Client: What surface of the target does this antibody Fv cover?

Consultant: The target is a bacterial transcriptional regulator, possibly just one domain of it. The covered surface is mostly loops, together with part of a strand and one side of a helix. The structures and binding effects we discuss are all model predictions, so experiments might show something different.

Client: Here is the target sequence: MPEITRFYGIVIKMYFGDHLPPHFHAIYGEYVGMFNINTLEMIEGDLPKRAREMIIEWASKYQNELLDIWESQKFIRLPGLE

And here is the starting antibody: VH: QVQLQESGPGLVKPSETLSLTCTVSGFSVSNYSWHWVRQAPGKGLEWLGVIYRKGKTHYNTPFTSRLTISVDTSKNQFSLKLSSVTAADTAVYYCARVGHGGFAHWGQGTLVTVSS VL: EIVLTQSPDFQSVTPKEKVTITCRASQSVGNGLHWYQQKPDQSPKLLIKHISTLLSGIPSRFSGSGSGTDFTLTINSLEAEDAATYYCQQTSSYTVTFGQGTKLEIK

In silico complex, binder last:
């Protein structure tokens, strides 16, 4: 499972050929969440509020790049959250 | 360059199974998810379902009991079967692939008429 | 299921005029909203991805806007070749849905 980036103990990963909607996974310790790339909402899983806020902030900054990765099926690493 | 081409019988009798094949050129069928969309004469576009790379399918709700989508990697094709057809299933059927977030790749479409 | 409702269903238009077509989603689709043009006896053609991004080769008179649930396709100086049916589509759900279509004809 390719890692796109990590920041503040959060790991962002994407799977190729997976179901709609376009999504990524965020892993924070024992917590795992699945986020819709188009809406930036968490659609499955559970994460502490602060972790969700940082993930949404990061994803809003890189939303276009995430969609490009999803569409091309070519993984690149992205910068983390500052 | 990706090219998609639908093929199959243009006429199907009521209660029988509609069967179509989409032949893929330019890419391996195993590397993408593949969609079927139809359009009844004079009507809008209706999404039927998808088969994902790993073989899982997801069908639009009205079709869950009648629709089967499958892949044949040896022929670089994917297929649609729709059982128990009626006149309401008369439509142009398109195969499609996602590109640029939407469906950027479409076949030319094939008309299937359900009639005695 | 996310329902997309377009308006109007049909519009007869004069060349050079500005045309506006709307698409309303029953729930938020974020940027997973796309526009298609379909001419008679042809496959749909993707015009605009992700609300506002034109695909290569699409004339600049086409534009898209909106957010959340309300979206607009604009043709800023209609040409005769733009007579077609236009569809919005969402890909933000486990299912794909299309709007019912808007047919444009030249007066």
């Amino acid at each position: 499972m390719p890692e796109i980036t990590r920041f503040y103990g959060i790991v962002i990963k994407m799977y190729f050929g997976d179901h709609l909607p376009p999504h990524f996974h965020a892993i924070y310790g024992e917590y795992v969440g699945m986020f819709n790339i188009n809406t930036l909402e968490m659609i499955e899983g559970d994460l502490p509020k602060r972790a969700r806020e940082m993930i949404i902030e990061w994803a809003s900054k890189y939303q276009n790049e995430l969609l490009d990765i999803w569409e091309s099926q070519k993984f690149i690493r992205l910068p983390g959250l500052e | 360059q990706v090219q998609l081409q639908e093929s199959g019988p243009g006429l199907v009798k009521p209660s029988e199974t509609l069967s179509l094949t989409c032949t893929v050129s330019g890419f391996s069928v195993s590397n993408y998810s593949w969609h079927w969309v139809r359009q009844a004469p004079g009507k809008g576009l209706e999404w039927l379902g998808v088969i994902y790379r790993k073989g899982k399918t997801h069908y639009n709700t009205p079709f869950t009991s009648r629709l089967t989508i499958s892949v044949d990697t040896s022929k670089n094709q994917f297929s649609l079967k729709l059982s128990s057809v009626t006149a309401a299933d008369t439509a142009v059927y398109y195969c499609a692939r996602v590109g640029h977030g939407g469906f950027a790749h479409w076949g030319q479409g094939t008309l299937v008429t359900v009639s005695s | 299921e996310i329902v997309l409702t377009q308006s109007p269903d049909f519009q007869s238009v004069t060349p050079k005029e500005k045309v506006t077509i709307t698409c309303r989603a029953s729930q938020s689709v974020g940027n997973g909203l796309h526009w298609y043009q379909q001419k008679p006896d042809q496959s749909p053609k993707l015009l605009i991805k992700h609300i506002s991004t034109l695909l290569s080769g699409i004339p600049s008179r086409f534009s898209g806007s909106g957010s959340g649930t309300d979206f607009t396709l604009t043709i800023n100086s209609l040409e005769a070749e733009d007579a077609a049916t236009y569809y919005c589509q969402q890909t933000s759900s486990y299912t794909v849905t299309f709007g019912q279509g808007t047919k444009l004809e030249i007066k």

How do we tell their residues apart?

Consultant: H: and L: mark the antibody's heavy and light chains, and target residues have no prefix. Numbering runs sequentially along each chain and follows no antibody scheme. Each design is compared with the current lead, initially the starting antibody.

Client: Take L:S92W in CDR-L3, where the serine's backbone hydrogen-bonds to N36. What does tryptophan do?

Consultant: It is predicted to weaken binding. No reliable pose emerges, so its contacts are unknown, though the large indole may be hard to fit where a serine sits.

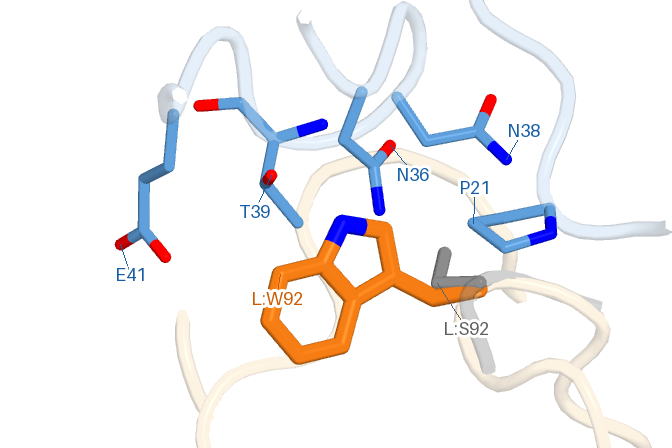
L:S92W is overlaid on the earlier design's pose, with the old side chain gray, the new one orange, and target residues including N36 and N38 blue. Only one of the repeated predictions is pictured each time, with dashes for its possible hydrogen bonds; a bond that most other predictions lack is treated as absent in the text.

Client: In CDR-H2, H:R53 rests against G17. How does H:R53Y fare?

Consultant: The substitution is predicted to be harmful. The antibody's placement is uncertain, so I can only suggest that a rigid ring follows this loop less well than a flexible arginine.

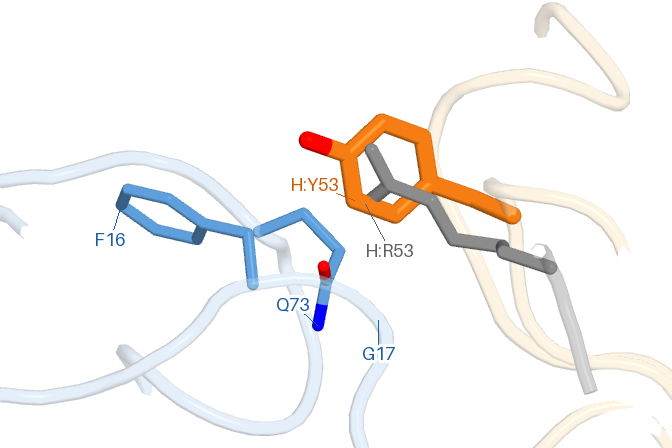
H:R53Y is shown with target residues F16, G17 and Q73.

Client: What about L:S92D, at the serine whose backbone bonds to N36?

Consultant: Aspartate is predicted to destabilize the complex, again without a trustworthy pose. Since both a bulky and a charged replacement lose ground, the site may prefer something small and neutral.

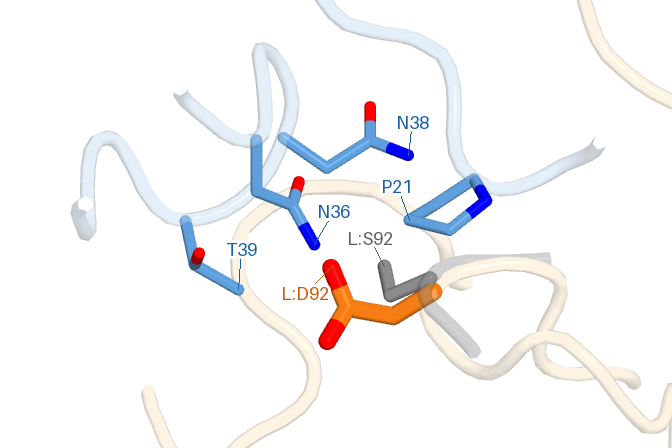
L:S92D is overlaid on the earlier design's pose near P21, N36, N38 and T39.

Client: L:V29 in CDR-L1 only grazes N38 and T39. What happens with L:V29Q?

Consultant: Weaker binding is predicted, and there are no dependable contacts to explain it. A hydrophobic residue here often anchors the antibody's own loop, a job glutamine might do poorly.

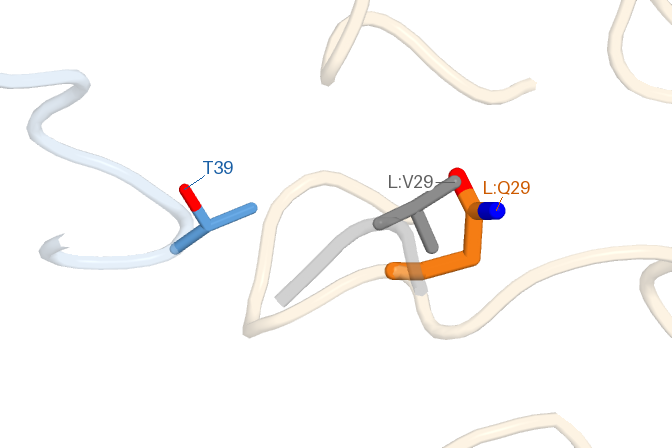
L:V29Q appears beside target residue T39.

Client: L:Y94 in CDR-L3 lies against P21 and hydrogen-bonds to E44. And L:Y94D?

Consultant: That design is predicted to weaken binding. Its pose is unresolved, but aspartate removes both the ring and the hydrogen-bond donor, and could put a negative charge near E44.

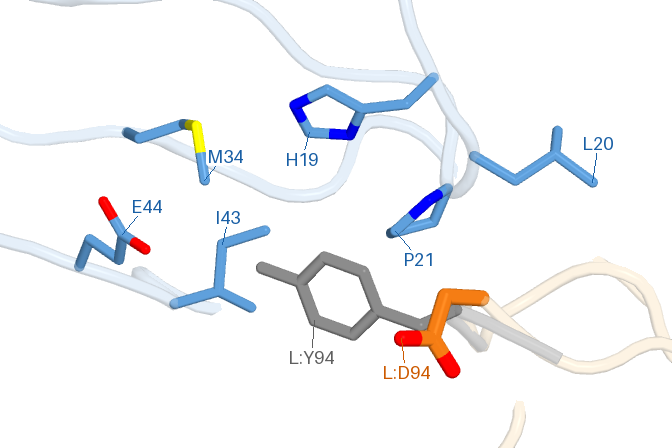
L:Y94D is shown among target residues including H19, P21, M34 and E44.

Client: L:G30 in CDR-L1 makes only faint contact with N38 and T39. How does L:G30L compare?

Consultant: Leucine is predicted to be harmful, so the starting antibody remains the current lead. With no settled pose, the cause is a guess: the loop may need glycine's small size or its backbone freedom.

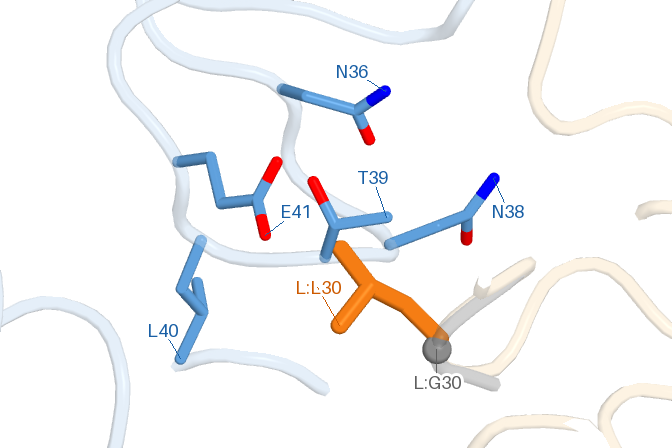
L:G30L is overlaid on the earlier design's pose near N36, N38 and T39.

Client: H:Y32 in CDR-H1 just brushes Q73. What comes of H:Y32D?

Consultant: It is predicted to strengthen binding, and this design becomes the current lead. Aspartate also just brushes Q73, so the contacts don't explain the gain. A small polar group may simply suit the space beside that glutamine better than a ring.

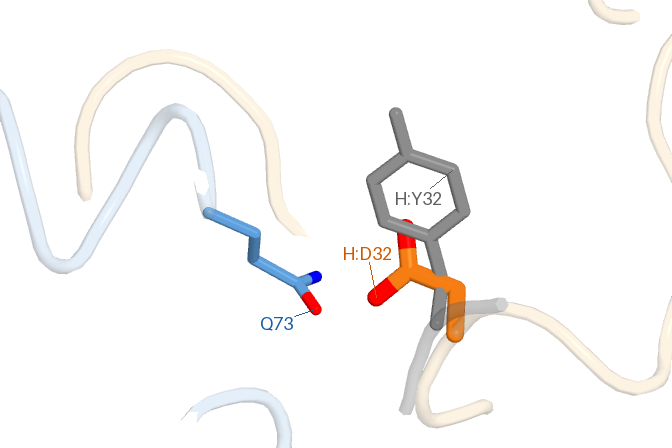
H:Y32D appears beside target residue Q73.

Client: With H:Y32D in place, L:Y94 contacts H19 and P21 and bonds to E44. What does L:Y94V do?

Consultant: It is predicted to destabilize the complex severely. Valine only skims L20 and P21, and the E44 bond is gone. Elsewhere, H:R53 leaves G17 and L:S92 loses a hydrogen bond to N38. A short, branched side chain probably cannot span the gap that tyrosine fills, and the disturbance seems to spread.

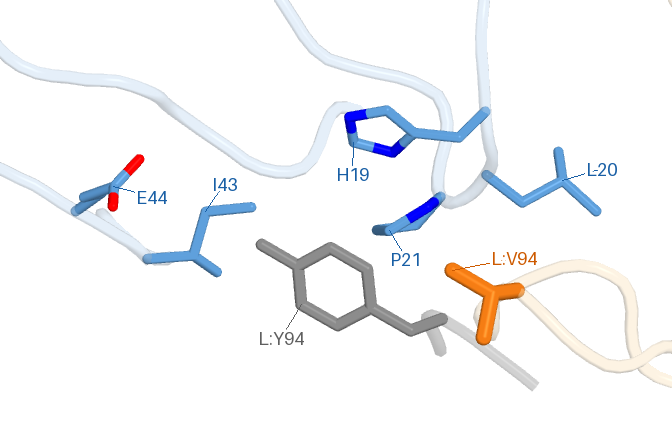
L:Y94V is shown with H19, L20, P21, I43 and E44 of the target.

Client: In the current lead, H:G101 of CDR-H3 is in marginal contact with E71. What about H:G101H?

Consultant: A large loss of binding strength is predicted. Histidine finds no lasting contact with the target. I suspect this loop needs a shape or a close approach that glycine allows and a side chain hinders.

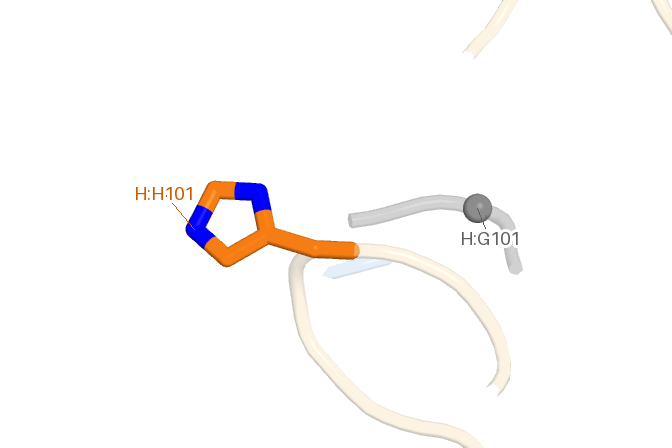
H:G101H is shown with the old binder laid onto the new pose and no target residue near enough to draw.

Client: L:T91 in CDR-L3 lightly touches L20, P21, P22 and N38. How does L:T91V turn out?

Consultant: It is predicted to be harmless but brings no clear gain, so threonine stays. The valine's backbone hydrogen-bonds to N38, and L:K49 gains a salt bridge with E71. Valine has nearly the shape of threonine, which suggests the hydroxyl matters little here.

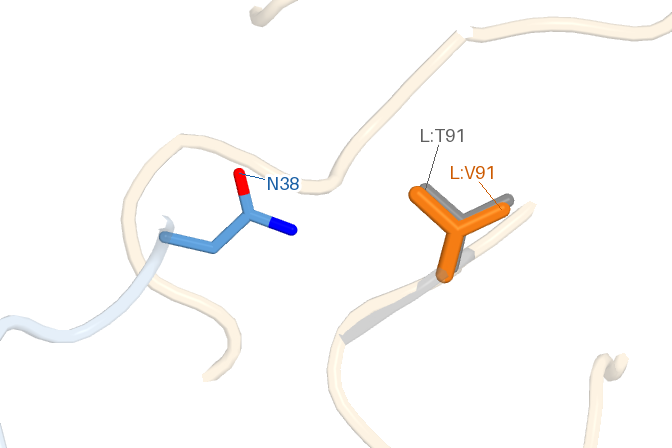
L:T91V appears beside target residue N38.

Client: Consider L:Y94F, at the tyrosine that meets H19, P21 and E44. What is the prediction?

Consultant: Phenylalanine is predicted to weaken binding. Its ring sits against H19, L20 and P21, but it cannot hydrogen-bond to E44. Because only the hydroxyl is removed, this is good evidence that the bond contributes beyond the ring's packing.

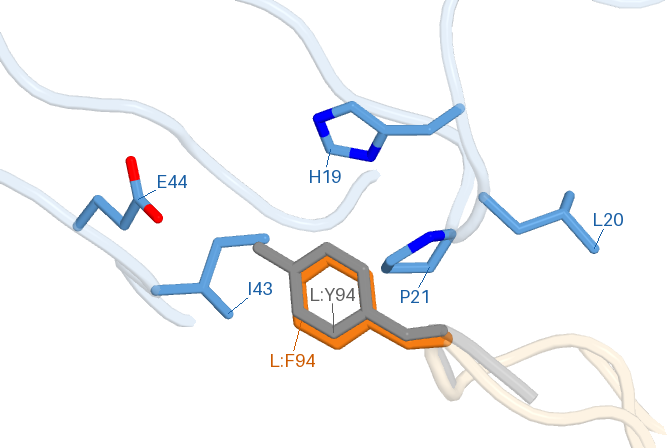
L:Y94F is shown among target residues including H19, L20, P21 and E44.

Client: L:N31 in CDR-L1 shares a backbone-to-backbone hydrogen bond with N38. What follows from L:N31R?

Consultant: The substitution is predicted to stabilize the complex, and it joins H:Y32D in the current lead. Arginine keeps the backbone bond, lies along Q63 and hydrogen-bonds to N64. The L:G32 backbone also gains a bond to N38, and L:K49 a salt bridge with E71. The likely benefit is length, since arginine reaches the helix while its backbone stays on the loop.

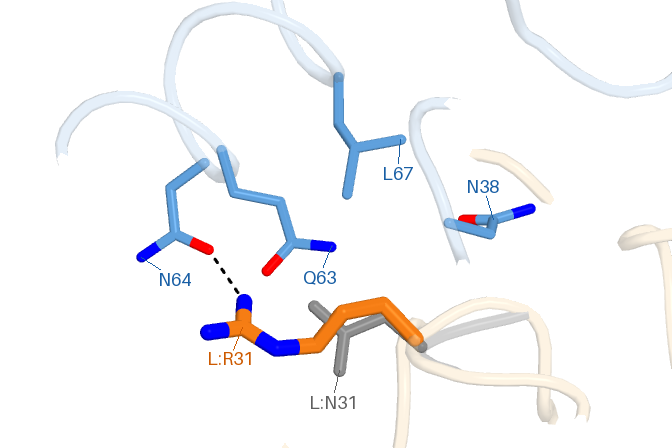
L:N31R is shown with target residues N38, Q63, N64 and L67.

Client: H:Y52 in CDR-H2 now presses against D18 and H19 and hydrogen-bonds to the backbone of L20. What about H:Y52D?

Consultant: It is predicted to be helpful and is carried forward in the current lead. Aspartate still contacts D18 and H19, although it puts a negative charge close to that of D18. H:S33 gains hydrogen bonds to the backbones of G17 and D18, and H:H35 settles against L20. In exchange, the bonds from H:R53 to Q73 and from L:G32 to N38 disappear, as does the packing of L:Y94 on P21. Perhaps the smaller residue lets the target loop seat against its neighbors, outweighing the repulsion.

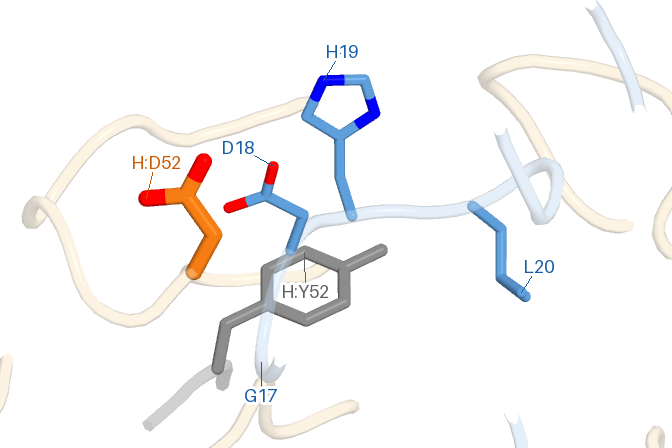
H:Y52D is shown with G17, D18, H19 and L20 of the target.

Client: In this lead, the backbone of H:G101 hydrogen-bonds to E71. How does H:G101S do?

Consultant: Binding is predicted to weaken. Serine holds no steady target contact, while H:H35 comes off L20 and H:D52 off D18. Together with the histidine result, this suggests that even a small side chain disturbs the loop.

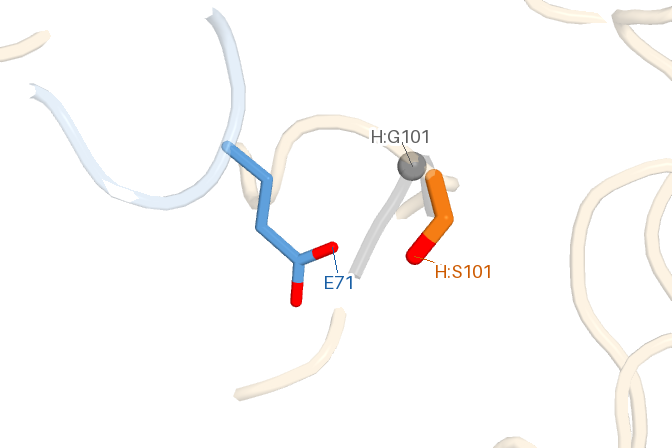
H:G101S appears beside target residue E71.

Client: H:V98, also in CDR-H3, sits against L20. What is the effect of H:V98M?

Consultant: Methionine is predicted to be harmful. It still touches L20, but H:H35 no longer does, and H:S33 loses its bonds to the G17 and D18 backbones. The longer chain may nudge the target loop out of place.

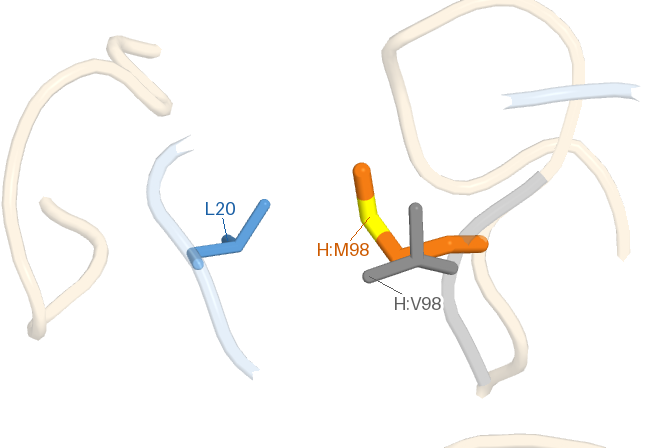
H:V98M is shown next to target residue L20.

Client: And L:G30Y, at the glycine that grazes N38 and T39?

Consultant: That is predicted to weaken binding greatly. Tyrosine packs against N38 and T39, and L:Y94 picks up P21 and I43, yet H:S33 and H:H35 lose their hold on G17, D18 and L20. Bulk here may shift the antibody, adding local contact at the heavy chain's expense. That would fit the leucine result too.

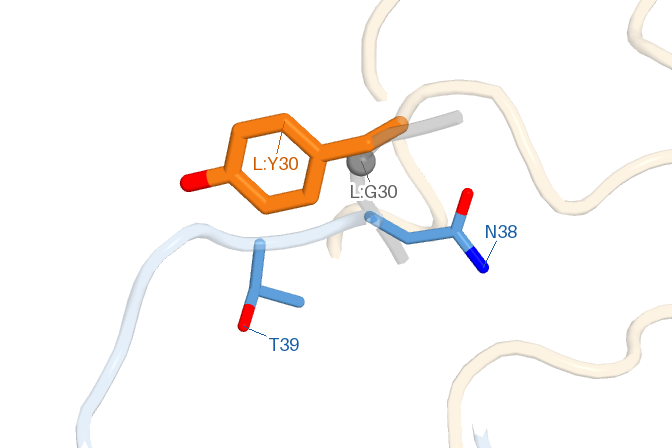
L:G30Y is shown with target residues N38 and T39.

Client: In the current lead, L:Y94 lies against H19 and M34 and bonds to E44. What does L:Y94N give?

Consultant: A less stable complex is predicted. Asparagine makes only glancing contact with L20 and P21. The H:N31 backbone gains a bond to Q73, but H:H35 loses L20 and H:H58 loses H19. Asparagine can donate a hydrogen bond, but it seems too short to reach E44.

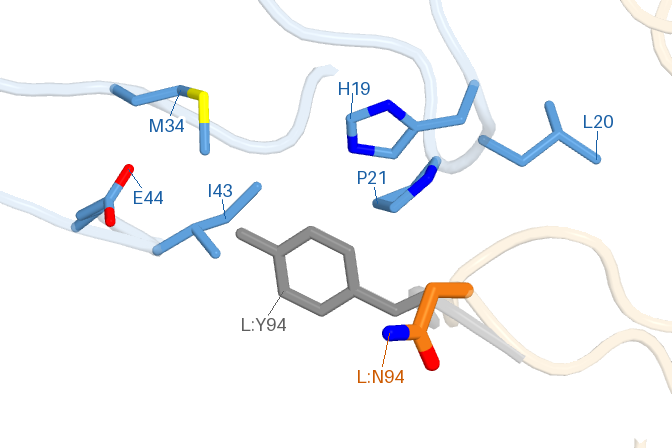
L:Y94N is shown among target residues including H19, P21, M34 and E44.

Client: L:H50 in CDR-L2 rests on L67 and hydrogen-bonds to E71. How about L:H50W?

Consultant: Tryptophan is predicted to weaken binding. It keeps both interactions and adds contact with P22, while L:K49 packs against E71. However, H:G101 loses its bond to E71 and H:H35 its contact with L20. The larger ring plausibly crowds a region that both chains share.

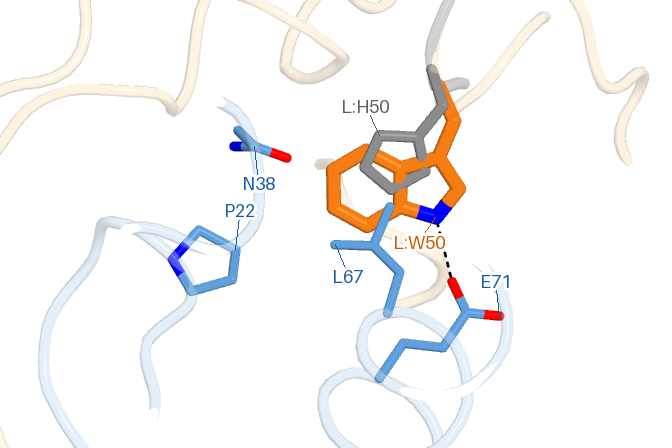
L:H50W is shown with P22, N38, L67 and E71 of the target.

Client: Which design ranks highest overall?

Consultant: The one carrying H:Y32D/H:Y52D/L:N31R. It is predicted to bind far more strongly than the start, and its interface is modelled with confidence. Its sequence is: VH: QVQLQESGPGLVKPSETLSLTCTVSGFSVSNDSWHWVRQAPGKGLEWLGVIDRKGKTHYNTPFTSRLTISVDTSKNQFSLKLSSVTAADTAVYYCARVGHGGFAHWGQGTLVTVSS VL: EIVLTQSPDFQSVTPKEKVTITCRASQSVGRGLHWYQQKPDQSPKLLIKHISTLLSGIPSRFSGSGSGTDFTLTINSLEAEDAATYYCQQTSSYTVTFGQGTKLEIK

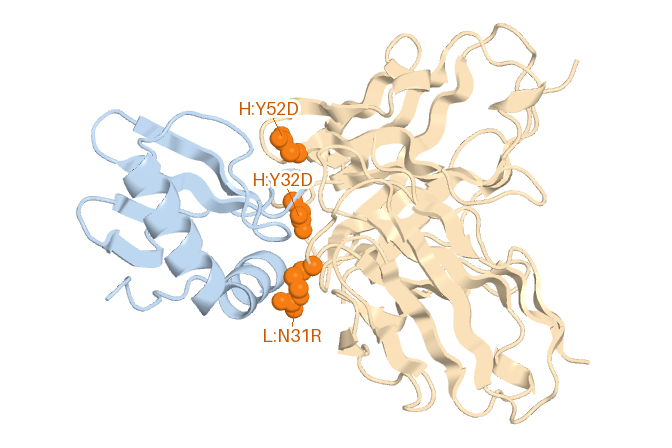
The whole final complex is shown with the target pale blue, the binder pale orange, and side chains that differ from the start as orange spheres.

Client: So what does this target want from a binder?

Consultant: Along the loop from F16 to L20, the predictions favor a close fit. H:S33 and H:R53 bond to its backbone, H:H35 and H:V98 meet L20, and H:H58 and a short H:D52 meet H19. Nearby they prefer aspartate to tyrosine at H:32, where it bonds to Q73 in the final model.

On the light chain, they favor tyrosine at L:94, with its ring against H19 and M34 and its hydroxyl at E44. N36 and N38 suit a small, neutral L:S92, with threonine or valine at L:91. The helix suits a long L:R31 reaching Q63, N64 and L67, while L:K49, L:H50 and the H:G101 backbone hold E71.

The predictions argue against replacing the glycines at L:30 and H:101, putting glutamine at L:29 or tyrosine at H:53, trimming L:Y94, or enlarging H:V98, L:H50 or L:S92. Extra bulk at one spot often comes with lost contacts elsewhere, so judge each substitution across the whole interface.